Designing a minibinder against ribose 1,5-bisphosphate phosphokinase PhnN

This site asks a binder to handle different kinds of chemistry side by side. Its helices display alanine, leucine and isoleucine, which offer apolar surface, while a neighbouring proline-rich loop presents both rings and polar backbone, with charged side chains close by. The target is ribose 1,5-bisphosphate phosphokinase PhnN from Pseudomonadota, and the binder is a 65-residue helical miniprotein. Structures and binding effects alike are computational predictions, with no experimental measurement behind them.

Target sequence: MTGCLIFVVGPSGVGKDSLLAHARSSLENNQDFRFVRRHITRPATAGGEDHHALSRDEFADRLAAERFALHWDSHGLRYGIDREIDAWLRAGYTVVLNGSREHLPVARQCYPGMRVIAITASPAALAQRLAQRRRESTDEIIARIAHQPPLPEGLPVIEISNDDSLVAAGHALVDALQTHRQAVTEG

Starting binder sequence: MSPLEQYEQDMKELGEFIDKGFKDNYEYYKGTGARRQYEYNFSVLEHLYPEFSMQPYERFLRRVQ

Folding the sequences together gives this model.
């Protein structure tokens, strides 16, 4: 039985972390799903993601020991995905990963059967949310937005809008996860 | 430098960065998916900063049409 690897992506400010938290809670008793906690060189107290916080030295040690299935750098931080996902995929689980558009091409080379959920928002809604955040300088926001890459062609993608209700978008995310799982299990 | 002057300098530098990035990444940005994504990106920036010129982005968009 081959598992299903699903990357959930979306621009900064779109509400991805909140939606993933909702989906994890909604599916907490569903034994078919595994939600990945990323290893990040960001302090555990900084930001909205529930992650494995590592110092840069700890990250380097784990990288040298080949502990990560995937790893990348972004905006001064390092990100790692533990090789445990390979065991989960071999066991037939649906593995849900908080991902990044910039790293999808490399991830696709490693996991050619991967699927994508893209969380979007209207330009006005995203701008409003970014304007309310105070984590980044103006030039950091501009550079990040100006360089948001397109999704790679040929990936199975379901899009979800997060313009209005977190509850509605959360339900749509759970539905999209189930849809991707069913597409794999029917095969 | 005043906050407004600093912001205007930042916008000028971003425009030059985008123009350079176009030269370095033209084929990546030329695809139809890239055009739609950059139109979205610039629409977000227009909502954030409606009082500043987006001329460098408009030049970039014309090049990828």
């Amino acid at each position: 039985m081959t598992g299903c690897l699903i990357f959930v992506v979306g621009p900064s400010g779109v509400g991805k972390d909140s939606l993933l938290a909702h989906a994890r809670s909604s599916l907490e008793n569903n034994q078919d799903f595994r939600f990945v906690r990323r290893h990040i060189t960001r302090p555990a107290t900084a930001g909205g993601e529930d992650h494995h916080a590592l110092s840069r030295d700890e990250f380097a040690d784990r990288l040298a020991a080949e502990r990560f299935a995937l790893h990348w750098d972004s905006h001064g931080l390092r990100y790692g995905i533990d090789r445990e996902i390979d065991a989960w995929l071999r066991a037939g689980y649906t593995v849900v990963l908080n991902g990044s558009r910039e790293h999808l091409p490399v991830a696709r080379q490693c996991y050619p059967g991967m699927r994508v959920i893209a969380i979007t928002a209207s330009p006005a809604a995203l701008a409003q949310r970014l304007a309310q955040r105070r984590r980044e300088s103006t030039d950091e926001i501009i550079a990040r937005i100006a360089h948001q890459p397109p999704l790679p062609e040929g990936l199975p993608v379901i899009e979800i809008s997060n313009d209005d209700s977190l509850v509605a978008a959360g339900h749509a995310l759970v539905d999209a996860l189930q849809t991707h799982r069913q597409a794999v299990t029917e095969g | 430098m005043s906050p407004l002057e600093q912001y205007e300098q930042d916008m000028k530098e971003l425009g030059e960065f985008i123009d350079k990035g176009f030269k370095d990444n033209y084929e990546y940005y030329k695809g139809t998916g890239a055009r739609r994504q950059y139109e979205y990106n610039f629409s977000v920036l227009e909502h954030l900063y409606p009082e500043f010129s987006m001329q460098p982005y408009e030049r970039f968009l014309r090049r990828v049409q």

At the start, the binder's second helix makes most of the contact. Its Tyr40, Val44, Leu45 and Leu48 lie against the target helices that carry Pro123 and Ile145, while its Gln37 and Asn41 reach toward the loop around target Gln148. The binder's first helix adds Leu14, Phe17 and Tyr28. Every swap is made in the binder, and each trial is built on and compared with the best design so far, called the reference.

Trial 1 evaluates Y29V with Y57S, and this binder is predicted to bind more weakly than the reference. Binder Tyr29, in the first helix, only grazes target His147, and Tyr57, in the second, has no lasting contact, yet the variant cannot be placed reliably on the target. Those contacts do not explain the loss, and neither swap is kept.

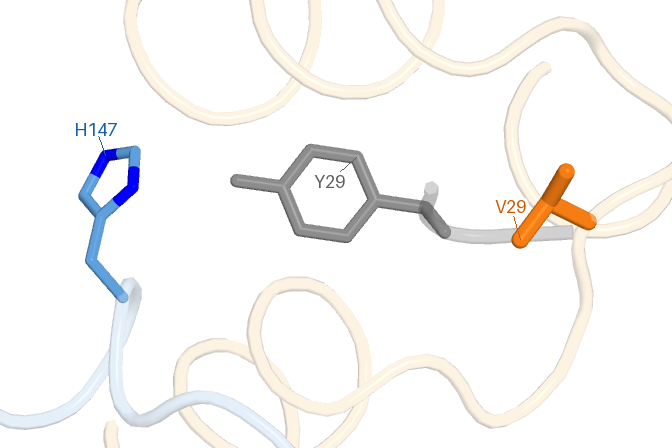
Y29V beside target His147, overlaid on the earlier pose, with the old side chain in gray, the new one in orange and the target in blue. These views use one predicted model apiece and draw its polar contacts as dashes; only those that persist from model to model count as bonds in the text.

For G33V with L48M in trial 2, the computed binding outlook is likely negative. Binder Gly33 sits in a loop and brushes target Pro150, while binder Leu48 rests on target Ala127, Leu130 and Ala131. The variant finds no dependable binding position. Valine may strain a turn that suits glycine, or flexible methionine may fit less snugly than leucine, but the trial cannot separate them.

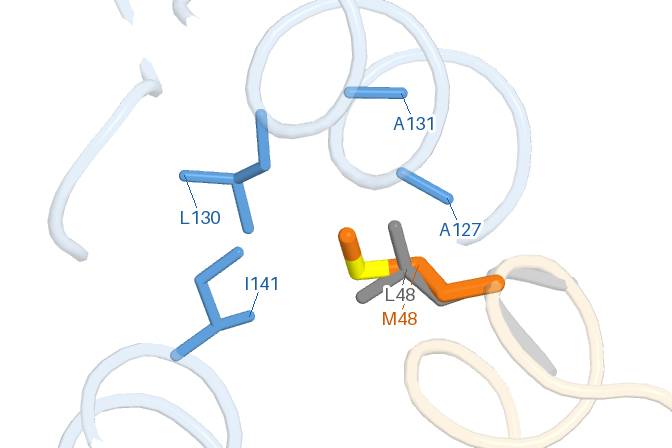
L48M with target Ala127, Leu130, Ala131 and Ile141.

In trial 3, the binding call for Y40V with Y49F is a predicted loss. Binder Tyr40 hydrogen-bonds to the backbone of target Ala121 and lies against Pro123 and Leu126, and binder Tyr49 covers target Thr138 and Ile142. The swaps remove both hydroxyls and the ring at position 40, and no convincing complex forms in the model. Either change could be responsible.

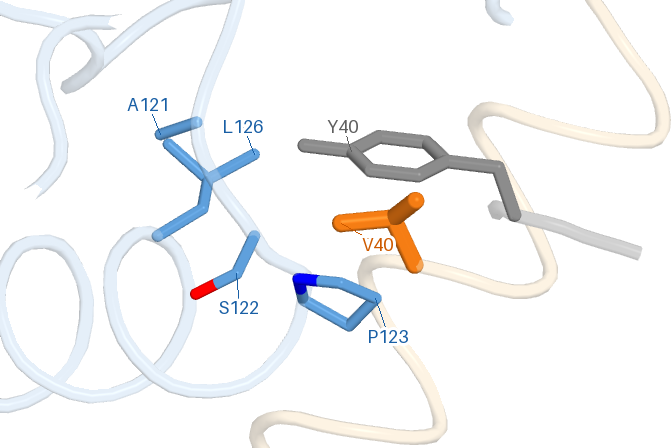
Y40V overlaid on the earlier pose, with target Ala121, Ser122, Pro123 and Leu126.

Trial 4 makes Y40F alone, which is expected to leave the design a weaker binder. Phenylalanine retains the ring that meets target Pro123 and Leu126 but has no hydroxyl to offer the Ala121 backbone, and the binder's placement again becomes uncertain. This suggests that the hydrogen bond helps to locate the second helix, a reading that also fits valine at this position.

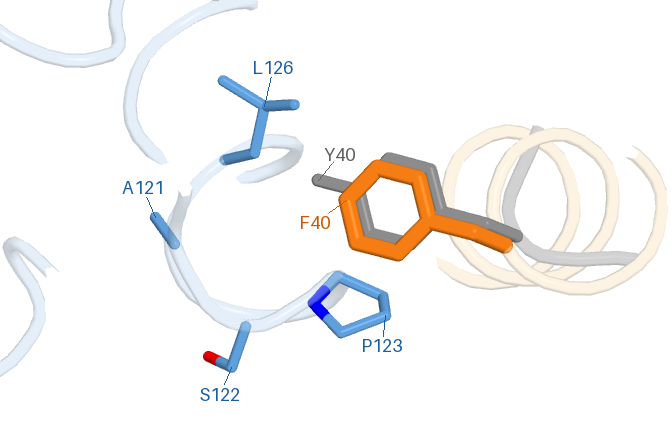
Y40F with target Ala121, Ser122, Pro123 and Leu126.

The swap in trial 5 is L48E, and in the prediction it underperforms the reference. Leucine's packing on target Ala127, Leu130 and Ala131 gives way to a complex too uncertain to read. The likely cause is that these apolar side chains cannot compensate a carboxylate for the water it would lose on binding.

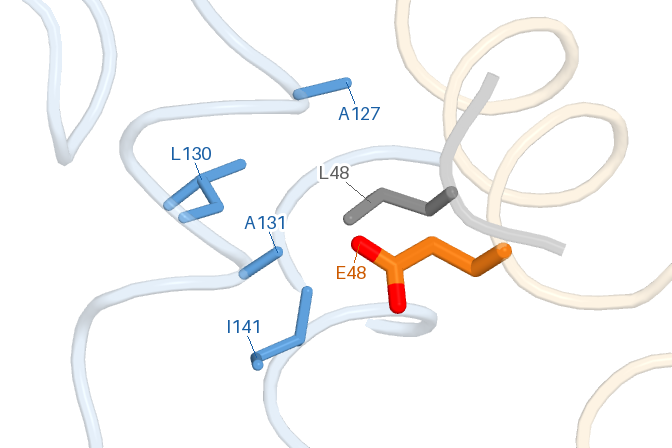
L48E overlaid on the earlier pose, with target Ala127, Leu130, Ala131 and Ile141.

Trial 6 evaluates Q37M with L45P, and the modelled binding is weaker than that of the reference. Binder Gln37 hydrogen-bonds to target Arg101 and lies along Gln148, Pro149 and Pro150, while binder Leu45 meets target Ile142, Ile145 and Ala146. The variant has no well-defined bound arrangement. Methionine gives up the polar amide and proline tends to disrupt a helix, so both are plausible causes. The starting design remains the reference.

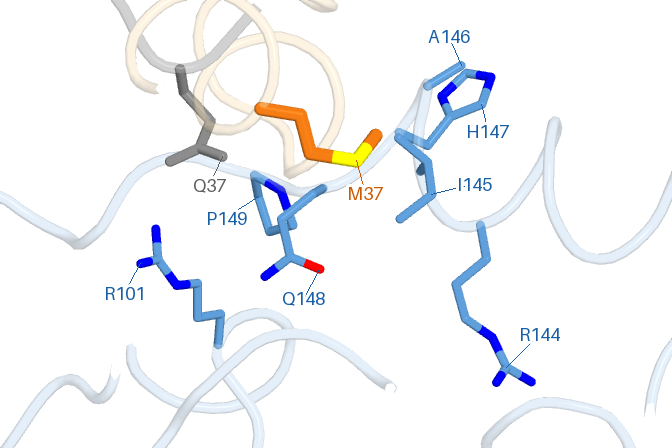
Q37M overlaid on the earlier pose, with target Arg101 and the stretch from Arg144 to Pro149.

For F17K with Y28L in trial 7, the computed binding outlook is likely positive. Both positions lie in the first helix. Where Phe17 leans on target His147, Lys17 forms a salt bridge with target Asp139, and position 28 moves from target Pro150 to His147 and Pro149. Binder Ile18 picks up target Ile142, binder Asn25 picks up His147, and binder Asp10 no longer sits near the like charge of Asp139. Better charge matching and a reseated helix may both contribute, so neither swap takes the credit alone. Both enter the new reference.

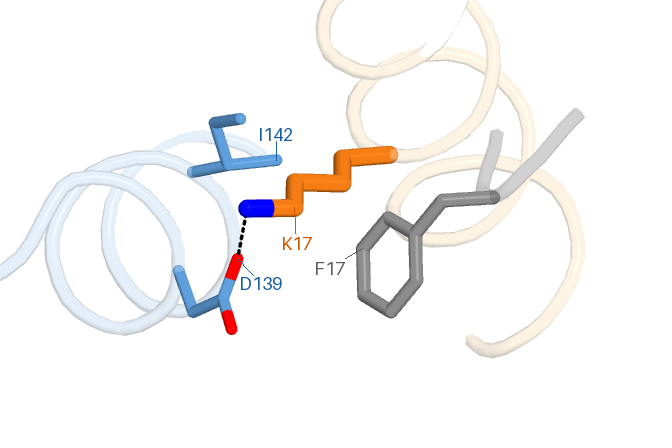
F17K with target Asp139 and Ile142, the earlier binder overlaid on the new pose.

In trial 8, the binding call for I18S is a predicted loss. Binder Ile18 rests against target Ile142, and with serine there the model cannot settle on a placement. A small polar side chain probably cannot replace this contact between isoleucines, which may help hold the first helix down. Ile18 stays.

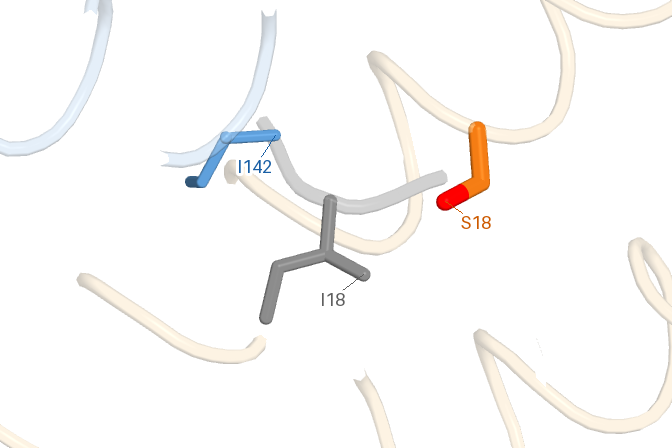
I18S overlaid on the earlier pose, with target Ile142.

Trial 9 combines L14T and G21F, which are expected to leave the design a weaker binder. Binder position 14 only skims target Thr138 and Ile142, whether leucine or threonine. Gly21 makes light contact with target Ile142 and Ala146, whereas Phe21 presses on Ala143 and Ala146, and binder Asn25 loses its packing against target His147. The ring may wedge the first helix away, or threonine may destabilize that helix. Despite the new contact, the pair is dropped.

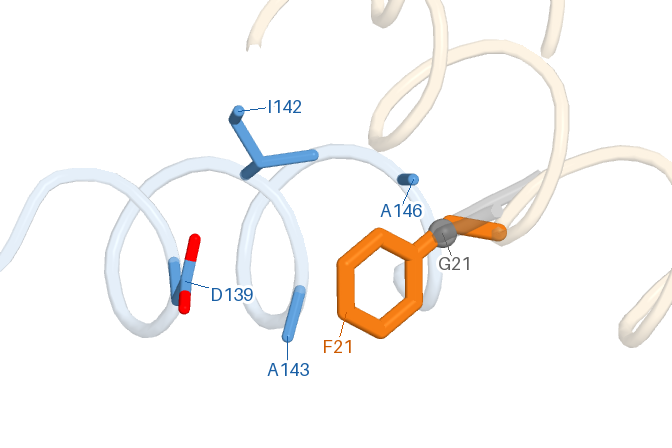
G21F with target Asp139, Ile142, Ala143 and Ala146.

The swaps in trial 10 are K17Q and N25L, and in the prediction they underperform the reference. Neutral Gln17 loses the salt bridge and hardly reaches target Asp139. Binder Asn25 lies on target Ala146 and His147 and hydrogen-bonds to the histidine, whereas Leu25 only brushes that region. Binder Leu45 gains contact with target Ala146, but this apparently does not offset the loosened first helix. The reference is unchanged.

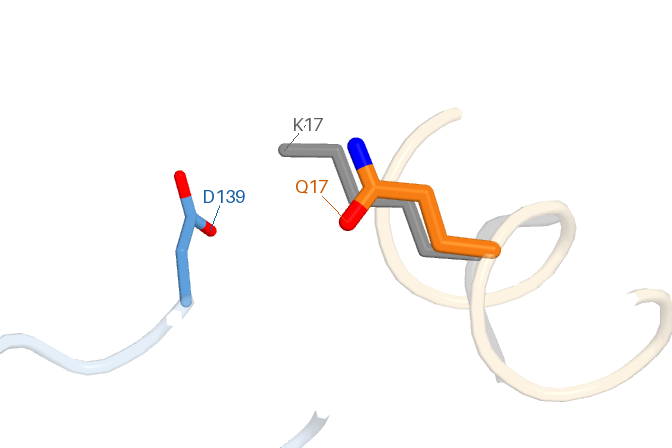
K17Q with target Asp139, the earlier binder overlaid on the new pose.

Trial 11 evaluates L45V, and this binder is predicted to bind more strongly than the reference. In the second helix, Leu45 touches target Ile142 and Ile145, while the shorter valine keeps only Ile145. Binder Lys17 gains contact with target Thr138 but loses its salt bridge to Asp139, so a predicted gain does not require that bridge. The contacts do not readily explain the result, although a smaller side chain may let the helices seat more comfortably. Val45 is carried forward.

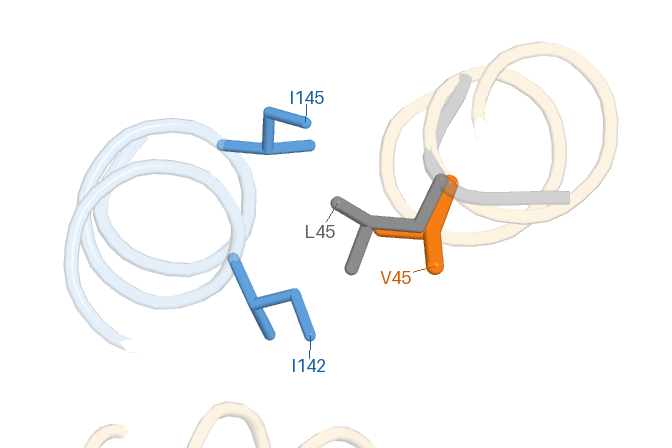
L45V with target Ile142 and Ile145.

For P50L in trial 12, the computed binding outlook is strongly positive. Neither proline nor leucine makes steady contact with the target here, so the effect appears indirect. Position 50 lies within the second helix, and leucine supplies the backbone NH that proline lacks, which may make the helix more regular and shift how the binder sits. Binder Lys17 regains its salt bridge to target Asp139, and binder Asp24 meets target His147, whose backbone now hydrogen-bonds to binder Tyr29. In exchange, binder Asn25 releases His147 and binder Phe22 leaves target Ala146. Leu50 joins the reference.

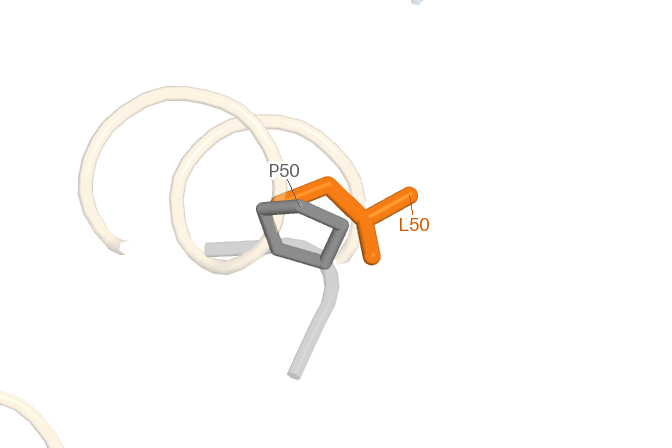
P50L, with no target residue near enough to be drawn.

In trial 13, the binding call for Q37L with F52I is a large predicted loss. Leu37 still touches target Pro149 and Pro150 but loses Gln148 and cannot hydrogen-bond to Arg101. Binder Phe52 spans target Ala131, Thr138, Ile141 and Ile142, whereas Ile52 reaches only Thr138. Binder Leu48 gains Ala131, but the Lys17 salt bridge, the Asp24 packing and the Tyr29 hydrogen bond from the previous trial disappear. The missing polar partner for arginine and the reduced apolar coverage may each matter, and neither swap is kept.

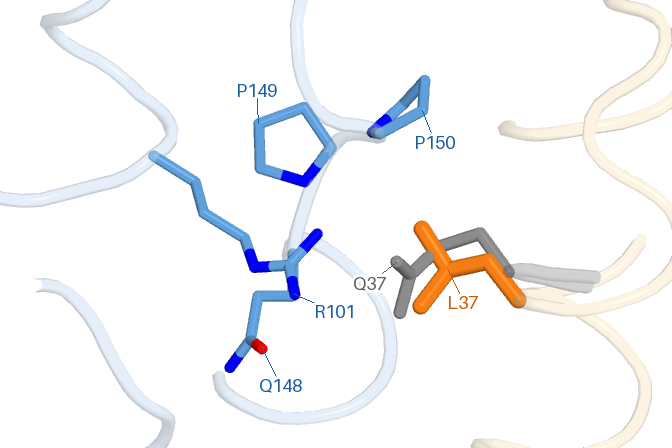
Q37L with target Arg101, Gln148, Pro149 and Pro150.

Trial 14 combines Q37D and P56A, which are expected to leave the design a stronger binder. Asp37 turns the hydrogen bond to target Arg101 into a salt bridge, stays against Pro150 and hydrogen-bonds to the backbone of Leu151. Binder position 56 has no persistent target contact before or after, but neighbouring Gln55 now bonds to the backbone of target Ala131. Binder Tyr29 shifts its hydrogen bonding from target His147 to the backbone of Gln148 and Pro149. A carboxylate suits an arginine beside a backbone NH, and removing a proline may steady the helix, so the gain cannot be assigned to either alone. Both are carried forward.

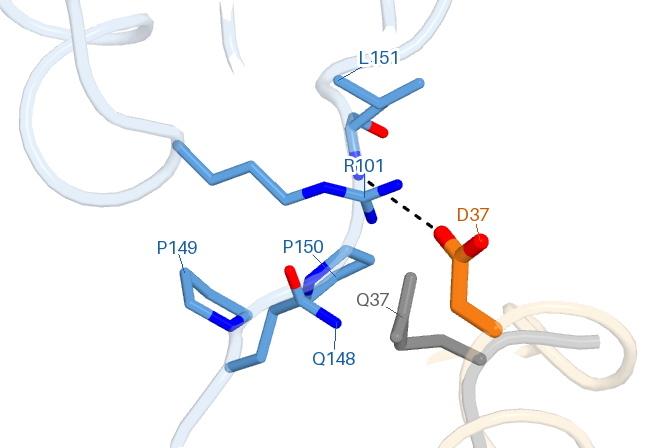
Q37D with target Arg101, Gln148, Pro149, Pro150 and Leu151.

The swap in trial 15 is V44W, and in the prediction it underperforms the reference by a wide margin. Binder Val44 nests among target Pro123, Leu126 and Ile145. Tryptophan keeps Leu126 and Ile145, leaves Pro123 and extends to Pro11, Ala127 and Leu130. Meanwhile binder Asp24 loses its hydrogen bond and packing with target His147, and binder Asn25 leaves target Ala146. The bulky ring probably props the interface open even as it touches more of the target. Val44 stays.

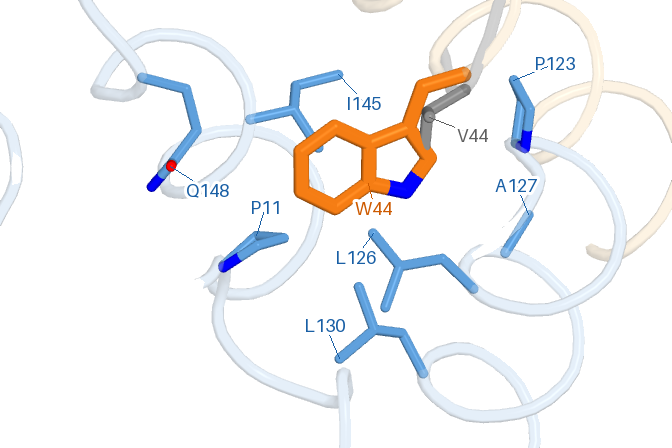
V44W with target Pro11, Pro123, Leu126, Ala127, Leu130, Ile145 and Gln148.

The best design overall comes from trial 14. It carries F17K, Y28L, Q37D, L45V, P50L and P56A, has a confidently modelled interface, and is predicted to bind far better than the starting design.

Final binder sequence: MSPLEQYEQDMKELGEKIDKGFKDNYELYKGTGARRDYEYNFSVVEHLYLEFSMQAYERFLRRVQ

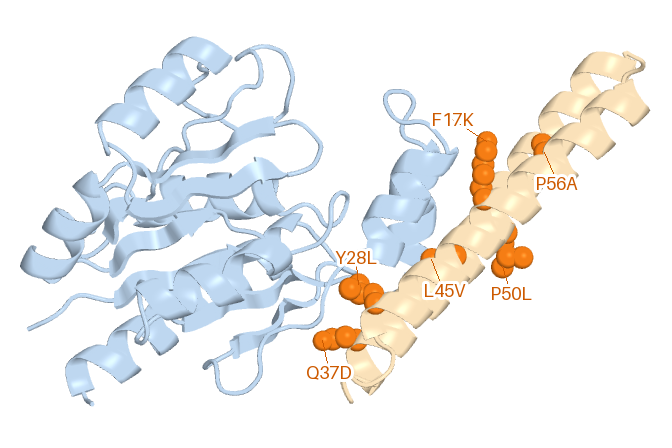
The final complex, with the target in pale blue, the binder in pale orange and the side chains that differ from the start as orange spheres.

Against this target, the predictions favor a second helix with compact apolar side chains at its centre: binder Val44 and Val45 against target Ile145, with Leu48 beside them and Phe52 extending the patch. They favor tyrosine at binder position 40, where the hydroxyl reaches the target Ala121 backbone, and an apolar Ile18 against target Ile142. Binder Asn41 and Tyr29 supply hydrogen bonds to the backbone around target Gln148, although neither is tested alone.

At the edges, the predictions favor complementary charges, with binder Asp37 facing target Arg101 and binder Lys17 facing target Asp139, along with Leu28 on target His147. The support for these choices, as for Phe52, comes from paired swaps. The clearest things to avoid in the predictions are tryptophan at binder position 44, glutamate at 48, serine at 18, loss of the hydroxyl at 40, and proline at 50, where the helix appears to matter even without touching the target.